# Antibody mutants against a bacterial hydrogenase maturation protease

The target is a bacterial hydrogenase maturation protease: MRVEIKVTEQGYLHLSADIARRYFPEDVLVVLNKTPELWLLPLRGASAGGLLLKQRNLKGDRSVLIWEHLPDKTAAGNYPAFWDETRGALRIALQGASRE

The starting antibody Fv, numbered sequentially along its heavy (H:) and light (L:) chains, is: VH: QVQLVESGGGVVRPGRSLRLSCAASGFTFSDYDMNWVRQAPGKGLEWVAYISTDGSKKYYRDSVKGRFTISRDDSKNTLYLQMNSLRTEDTAVYYCARNMLDDDDGKSSDNAFDVWGLGTTVTVSS VL: DIVMTQSPLSLSVTPGEPASISCRSSQSYVPGKSVSFLDWYLQKPGHSPQLLIYLTDTRASGVPDRFSGSGSGTEYTLKISRVEAEDVGVYYCMQAFGMTATFGQGTKLEIK

Backbone model:
């Protein structure tokens, strides 16, 4: 499944309610730096070291602060991503940003 | 000017119905999720109901569920609250409130209510 | 649903002095039911509420920089570095949890 993932100027990453429900059902993930990609892996329950998804609205859209994992001067914008079933990760291509 | 103006409040006996309206102006109403928030005399704010932009999602506080219905008519830039089976504890000033939009240039907003109406008073008494 | 607890419920401040208001939520995490960022509202006497702080620490348009928000998890704070007469009113925190939104009970700020 291929999607676009928004990264804000302040380093927040937006996940739609559908993506969050489907791939991150417990609202916890870890970010792996796999240059030139970032990989988001779901965690279960009270895992140590994971990032907690915040609810953005009552529709259930999510946000997570990932600025510490972004390469320096990563532009705000929409980045292509896809779910890698074999790796169990949402893979984000940081060199493929679009301005929509 | 961005503005929300409520109407339809009044004094009614328990068990009766009222329909509140909220007229929106100065912005593209169809782009915004909308809410009703109430405040009983001398009390704090209490969220009542939410409706999404396309009307497909409607959520309510438990105490009004099944009695109140939120709706919107985007062609008239108007939000509604149908209040049935009114109780004395529903006595309050009712505000409509607009959710912030997400902004590409900055932080995303979440459930913040950035524009509030003037309020309309509902009194339910014997 | 979450419970939002504000402290103090009433605050009397000499003009020019700082003020601090706390908001505590009963939960920060349940699998599949995330809490939102915390927002702050001010209701001046006789007026509708107005947005003060959103996303925990971001001032709404037109809000003076003497207002600041902070916090994480279940603990949040609104600070006013130097209270002015126009700051009088009732302050409310708010969070969403799942499909509902909840306000704190309010903190009344008065001038001493």

All structures and rankings here come from computed predictions of the interface, not from measurements of binding.

## CDR-L1 and its neighbours

The first mutant, L:Y29W with L:F37V, ranks far lower than the start. Originally, L:Tyr29 hydrogen-bonds to the target's Glu26 backbone and rests against its Val28 and Leu52, while L:Phe37 lies against target Tyr12 and Lys54. The mutant cannot be placed reliably on the target, so its contacts are unknown and neither mutation can be singled out.

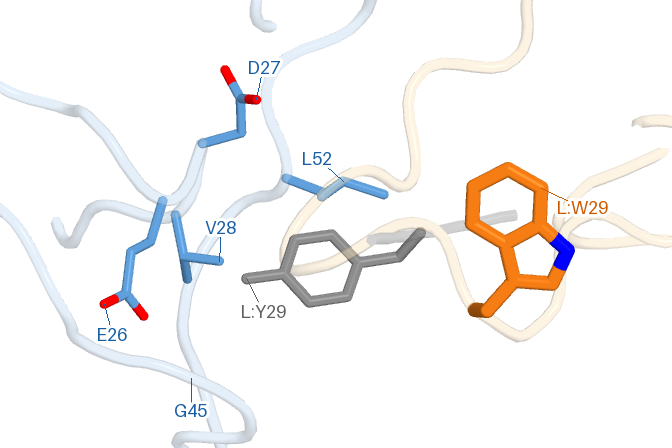
L:Y29W laid onto the earlier pose near target Glu26, Val28 and Leu52, with the old side chain gray, the new one orange and target residues blue. Dashes in these pictures mark polar contacts in a single prediction; the discussion ignores those that don't recur across predictions.

Pairing L:Y29H with L:F37E leaves the rank about unchanged. Histidine loses the bond to target Glu26 but meets Asp27 and Leu52, and glutamate only grazes the phenylalanine's former partners. New hydrogen bonds from L:Ser34 to target Arg62 and from L:Tyr76 to target Lys54 may compensate. The start remains the running best.

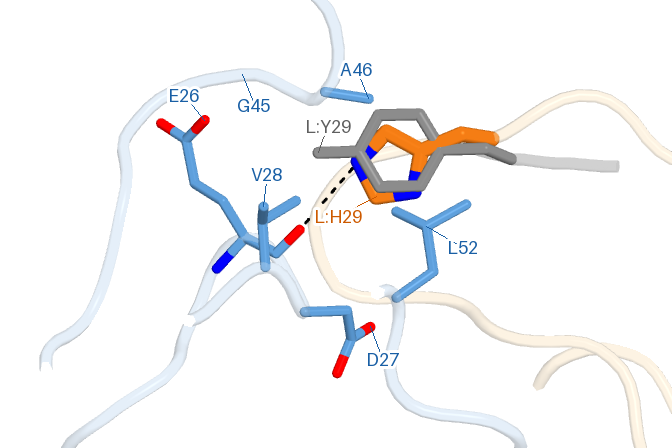
L:Y29H beside target Glu26, Asp27, Val28 and Leu52.

With H:S108T and L:S34H, the design ranks far lower. H:Ser108 had hydrogen-bonded to target His14, and L:Ser34 to the backbone of target Leu53 and Gln55. No dependable model of the complex emerges. A histidine ring may not fit where a small hydroxyl approaches the backbone, although the threonine could also contribute.

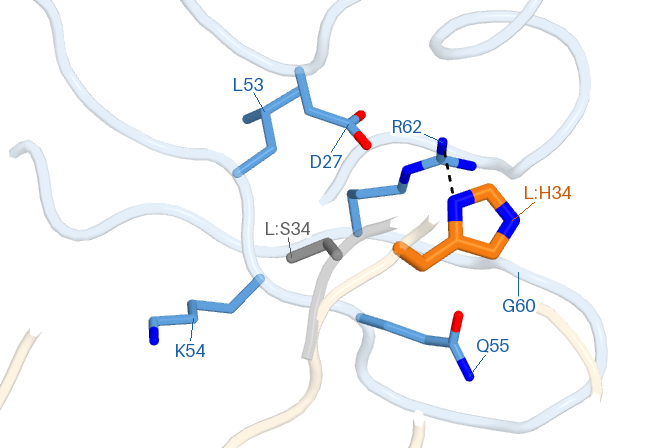
L:S34H near target Leu53, Lys54, Gln55 and Arg62.

## Around the target loop from Gln55 to Lys59

The combination of H:T53D and H:D110L ranks higher and becomes the running best. H:Thr53 had no stable partner, whereas H:Asp53 forms a salt bridge with target Lys59, which already pairs with H:Asp33. H:Leu110, like the aspartate before it, only brushes the target around Arg56. Nearby, H:Ser109 gains hydrogen bonds to target Asn57 and Lys59, while H:Ser108 leaves target His14. Better charge pairing plausibly helps, but the mutations' effects are not separated.

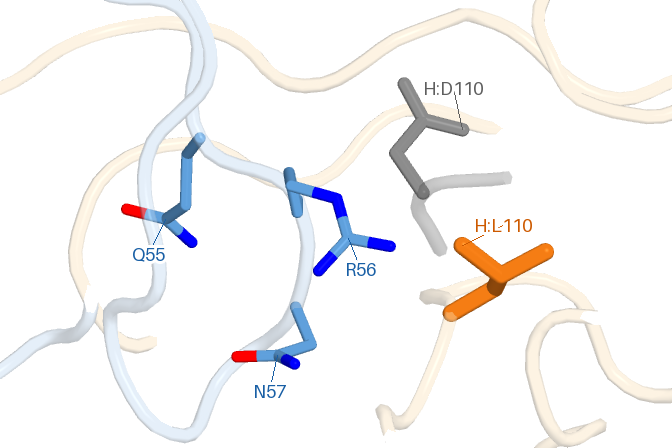
H:D110L beside target Gln55, Arg56 and Asn57.

H:S108W with L:A96M ranks lower than this running best. Both small residues made only glancing contact. Tryptophan now lies against target His14 and Asp61, and methionine against target Leu58. However, H:Trp47 loses Leu58, and H:Lys57 and H:Ser109 lose target Lys59, suggesting that the added bulk disturbs the existing fit.

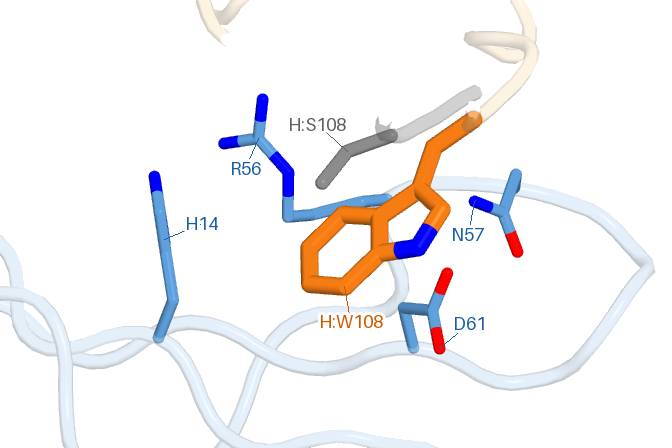
H:S108W among target His14, Arg56, Asn57 and Asp61.

A mutant carrying L:F37V and L:A96V ranks far lower. It removes the ring that lay against target Tyr12, Lys54 and Ser63, and puts a branched side chain where alanine skimmed target Gln55 and Leu58. Either could spoil the fit, but the modelled complex is too uncertain to show how.

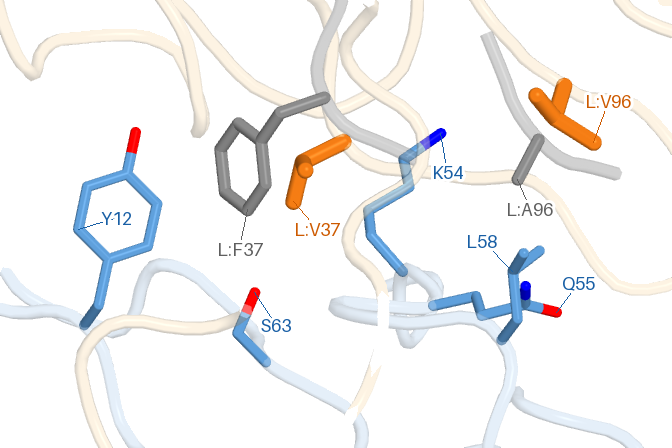
L:F37V and L:A96V with target Tyr12, Lys54, Gln55, Leu58 and Ser63.

Introducing H:S109D and L:A96I lowers the rank. Aspartate keeps serine's contacts with target Asn57 and turns its hydrogen bond to Lys59 into a salt bridge, while isoleucine reaches further than alanine to press against target Asn57 and Leu58. These favorable-looking contacts do not explain the result. Every mutant enlarging L:Ala96 ranks lower, which suggests limited room, though each carries another mutation.

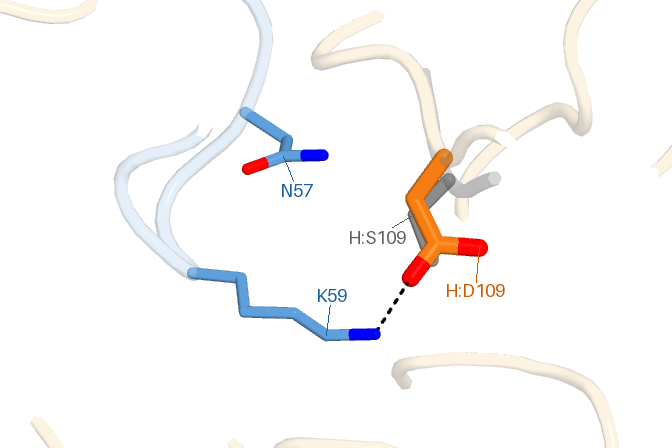
H:S109D beside target Asn57 and Lys59.

H:L110W together with L:S34D ranks far lower. A large ring replaces the leucine bordering target Arg56 and Asn57, and the hydroxyl that bonded to the target backbone at Leu53 and Gln55 disappears. A charged aspartate side chain cannot donate such bonds, a possible cause that remains unchecked without a trustworthy structure.

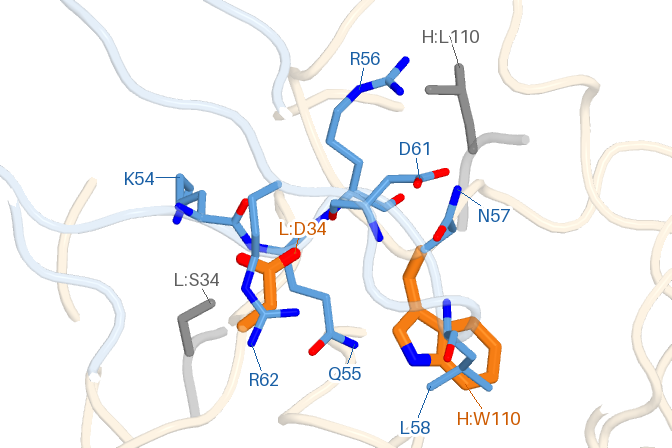
L:S34D and H:L110W laid onto the earlier pose near target Lys54, Gln55, Arg56, Asn57 and Arg62.

On its own, L:G98T ranks far lower. The backbone of L:Gly98 had hydrogen-bonded to target Gln55, and with threonine the prediction finds no convincing arrangement. Glycine takes little space and permits unusual backbone angles, and CDR-L3 probably needs one of these properties here.

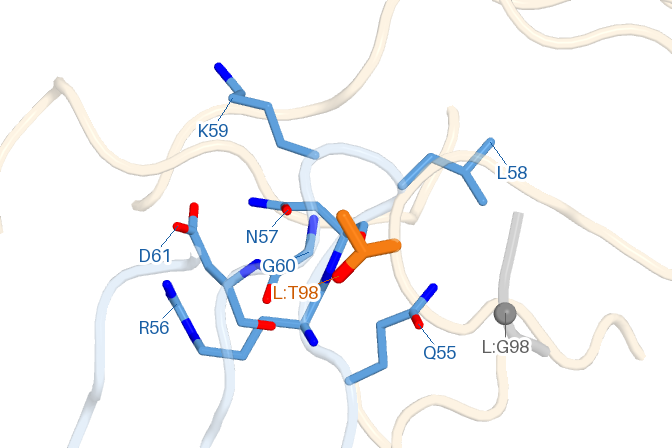
L:G98T laid onto the earlier pose beside the target stretch from Gln55 to Asp61.

The H:S109Q and L:Y29L mutant ranks far below the running best. H:Ser109 had engaged target Asn57 and Lys59, while L:Tyr29 bonded to target Glu26 and covered Val28, Ala46 and Leu52. The new contacts cannot be established. Glutamine may be too long, or leucine a poor substitute for a flat, polar ring.

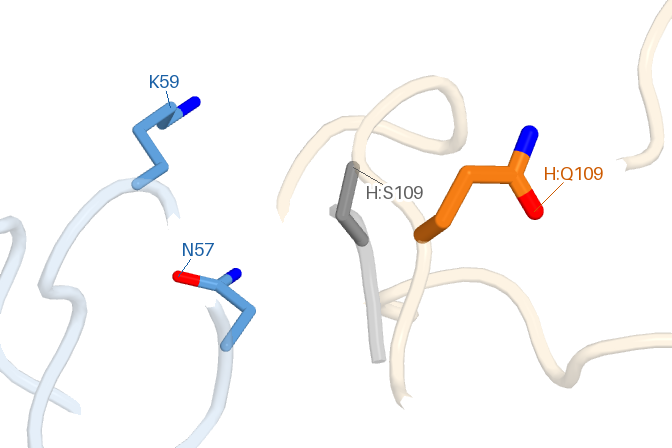
H:S109Q near target Asn57 and Lys59.

## Target Leu58 and the nearby strands

H:Y59R plus L:F37L ranks about level with the running best and is not kept. Arginine trades tyrosine's packing against target Leu58 for a hydrogen bond to that residue's backbone. Leucine gives up phenylalanine's contacts and merely grazes target Gln55, while H:Ser52 gains contact with target Lys59. As with L:F37E, losing this ring is tolerable in some combinations.

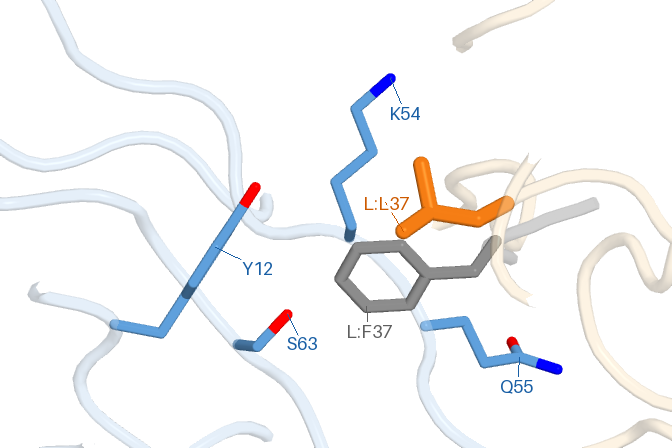
L:F37L with target Tyr12, Lys54, Gln55 and Ser63.

The single mutation L:M99N ranks higher and is carried forward. Methionine and asparagine both make only marginal contact with target Leu58, so the contacts offer no explanation. The shorter, polar side chain might better suit the shape or solvent exposure of CDR-L3.

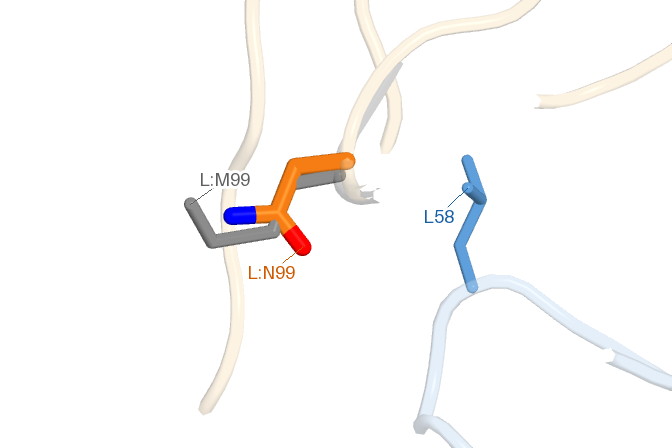
L:M99N beside target Leu58.

Combining H:K57T with H:L110D gives a lower rank. Threonine loses the contact that H:Lys57 made with target Lys59. The restored aspartate skims target Arg56 and Asn57 as leucine did, but neighbouring H:Ser109 loses its hydrogen bonds to Asn57 and Lys59. New CDR-L1 contacts with target Glu26, Asp27 and Arg62 apparently fail to compensate.

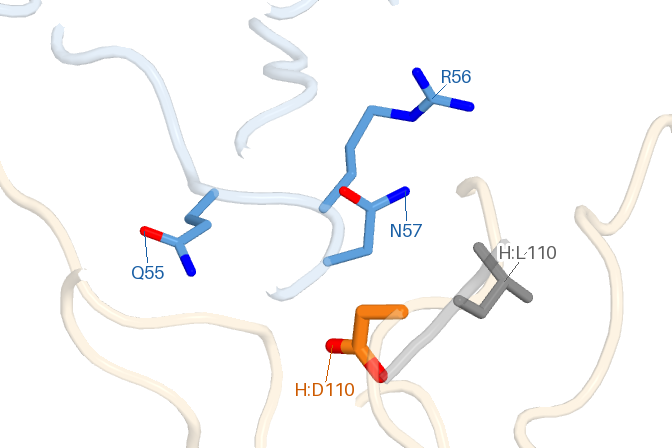
H:L110D near target Gln55, Arg56 and Asn57.

H:S108R ranks about the same, leaving the running best in place. Where serine only brushed target Arg56, arginine forms a salt bridge with target Asp61. Meanwhile H:Asp104 loses its salt bridge to target Lys6, so gain and loss may cancel.

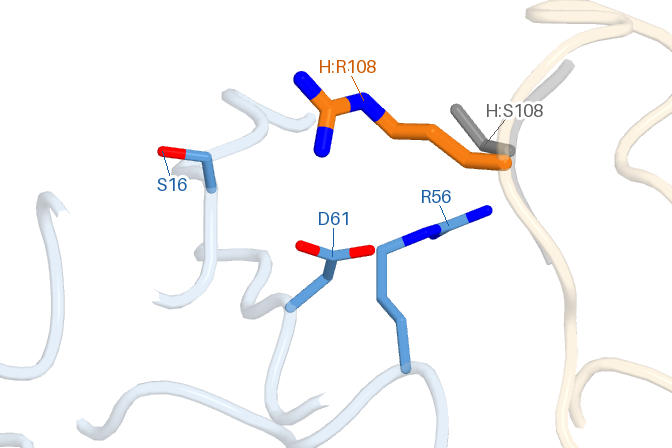
H:S108R with target Ser16, Arg56 and Asp61.

With L:F37Y and L:A101I, the mutant ranks higher and becomes the running best. Tyrosine keeps the ring against target Tyr12 and Lys54, and its hydroxyl adds a hydrogen bond to Ser63. Isoleucine reaches target Leu58, where alanine had no lasting contact, and H:Leu110 settles against target Arg56. Both mutations plausibly help, but neither is tested alone.

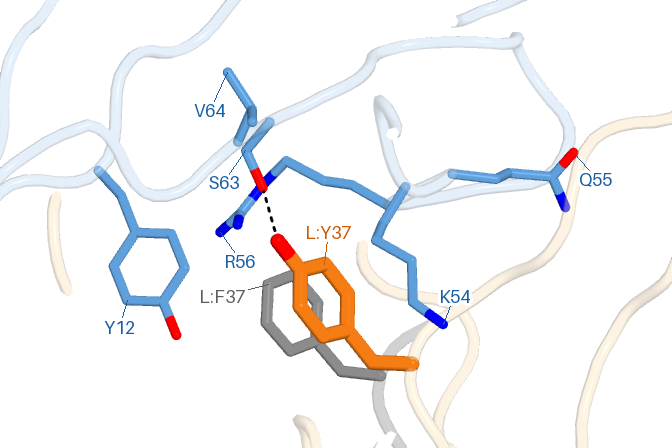
L:F37Y among target Tyr12, Lys54, Gln55 and Ser63.

## The whole interface

The best design overall carries H:T53D, H:D110L, L:F37Y, L:M99N and L:A101I. It ranks far higher than the start, and its interface is predicted with confidence.

Its sequence is: VH: QVQLVESGGGVVRPGRSLRLSCAASGFTFSDYDMNWVRQAPGKGLEWVAYISDDGSKKYYRDSVKGRFTISRDDSKNTLYLQMNSLRTEDTAVYYCARNMLDDDDGKSSLNAFDVWGLGTTVTVSS VL: DIVMTQSPLSLSVTPGEPASISCRSSQSYVPGKSVSYLDWYLQKPGHSPQLLIYLTDTRASGVPDRFSGSGSGTEYTLKISRVEAEDVGVYYCMQAFGNTITFGQGTKLEIK

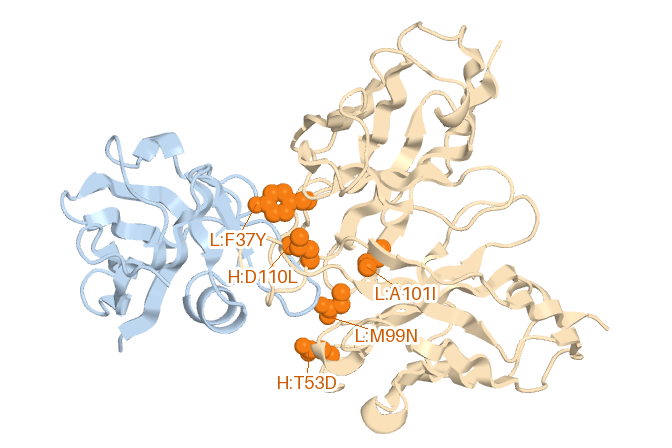
The final complex, with the target pale blue, the binder pale orange and side chains that differ from the start as orange spheres.

The predictions favor a binder that surrounds the target loop from Lys54 to Lys59 and meets positive charges with acidic side chains. H:Asp33 and H:Asp53 pair with target Lys59, H:Asp102 with target Arg56, and H:Asp104 and H:Asp105 with target Lys6 on a strand. Target Leu58 suits aromatic or aliphatic neighbours, here H:Tyr50, H:Tyr59 and L:Ile101. Backbone hydrogen bonds tie L:Val35 and L:Gly98 to target Gln55, and H:Asn111 to target Arg56.

In CDR-L1, the favored residues are L:Tyr29 and L:Tyr37, whose side chains both pack and hydrogen-bond. The predictions also prefer L:Asn99 to methionine and, on paired evidence only, H:Leu110 to aspartate.

The clearest change to avoid is threonine in place of L:Gly98. Paired mutants also argue against L:Val37 and for keeping L:Ser34, L:Ala96 and H:Ser109 small. An extra salt bridge or larger side chain does not by itself improve predicted binding, and should be weighed against the contacts it displaces.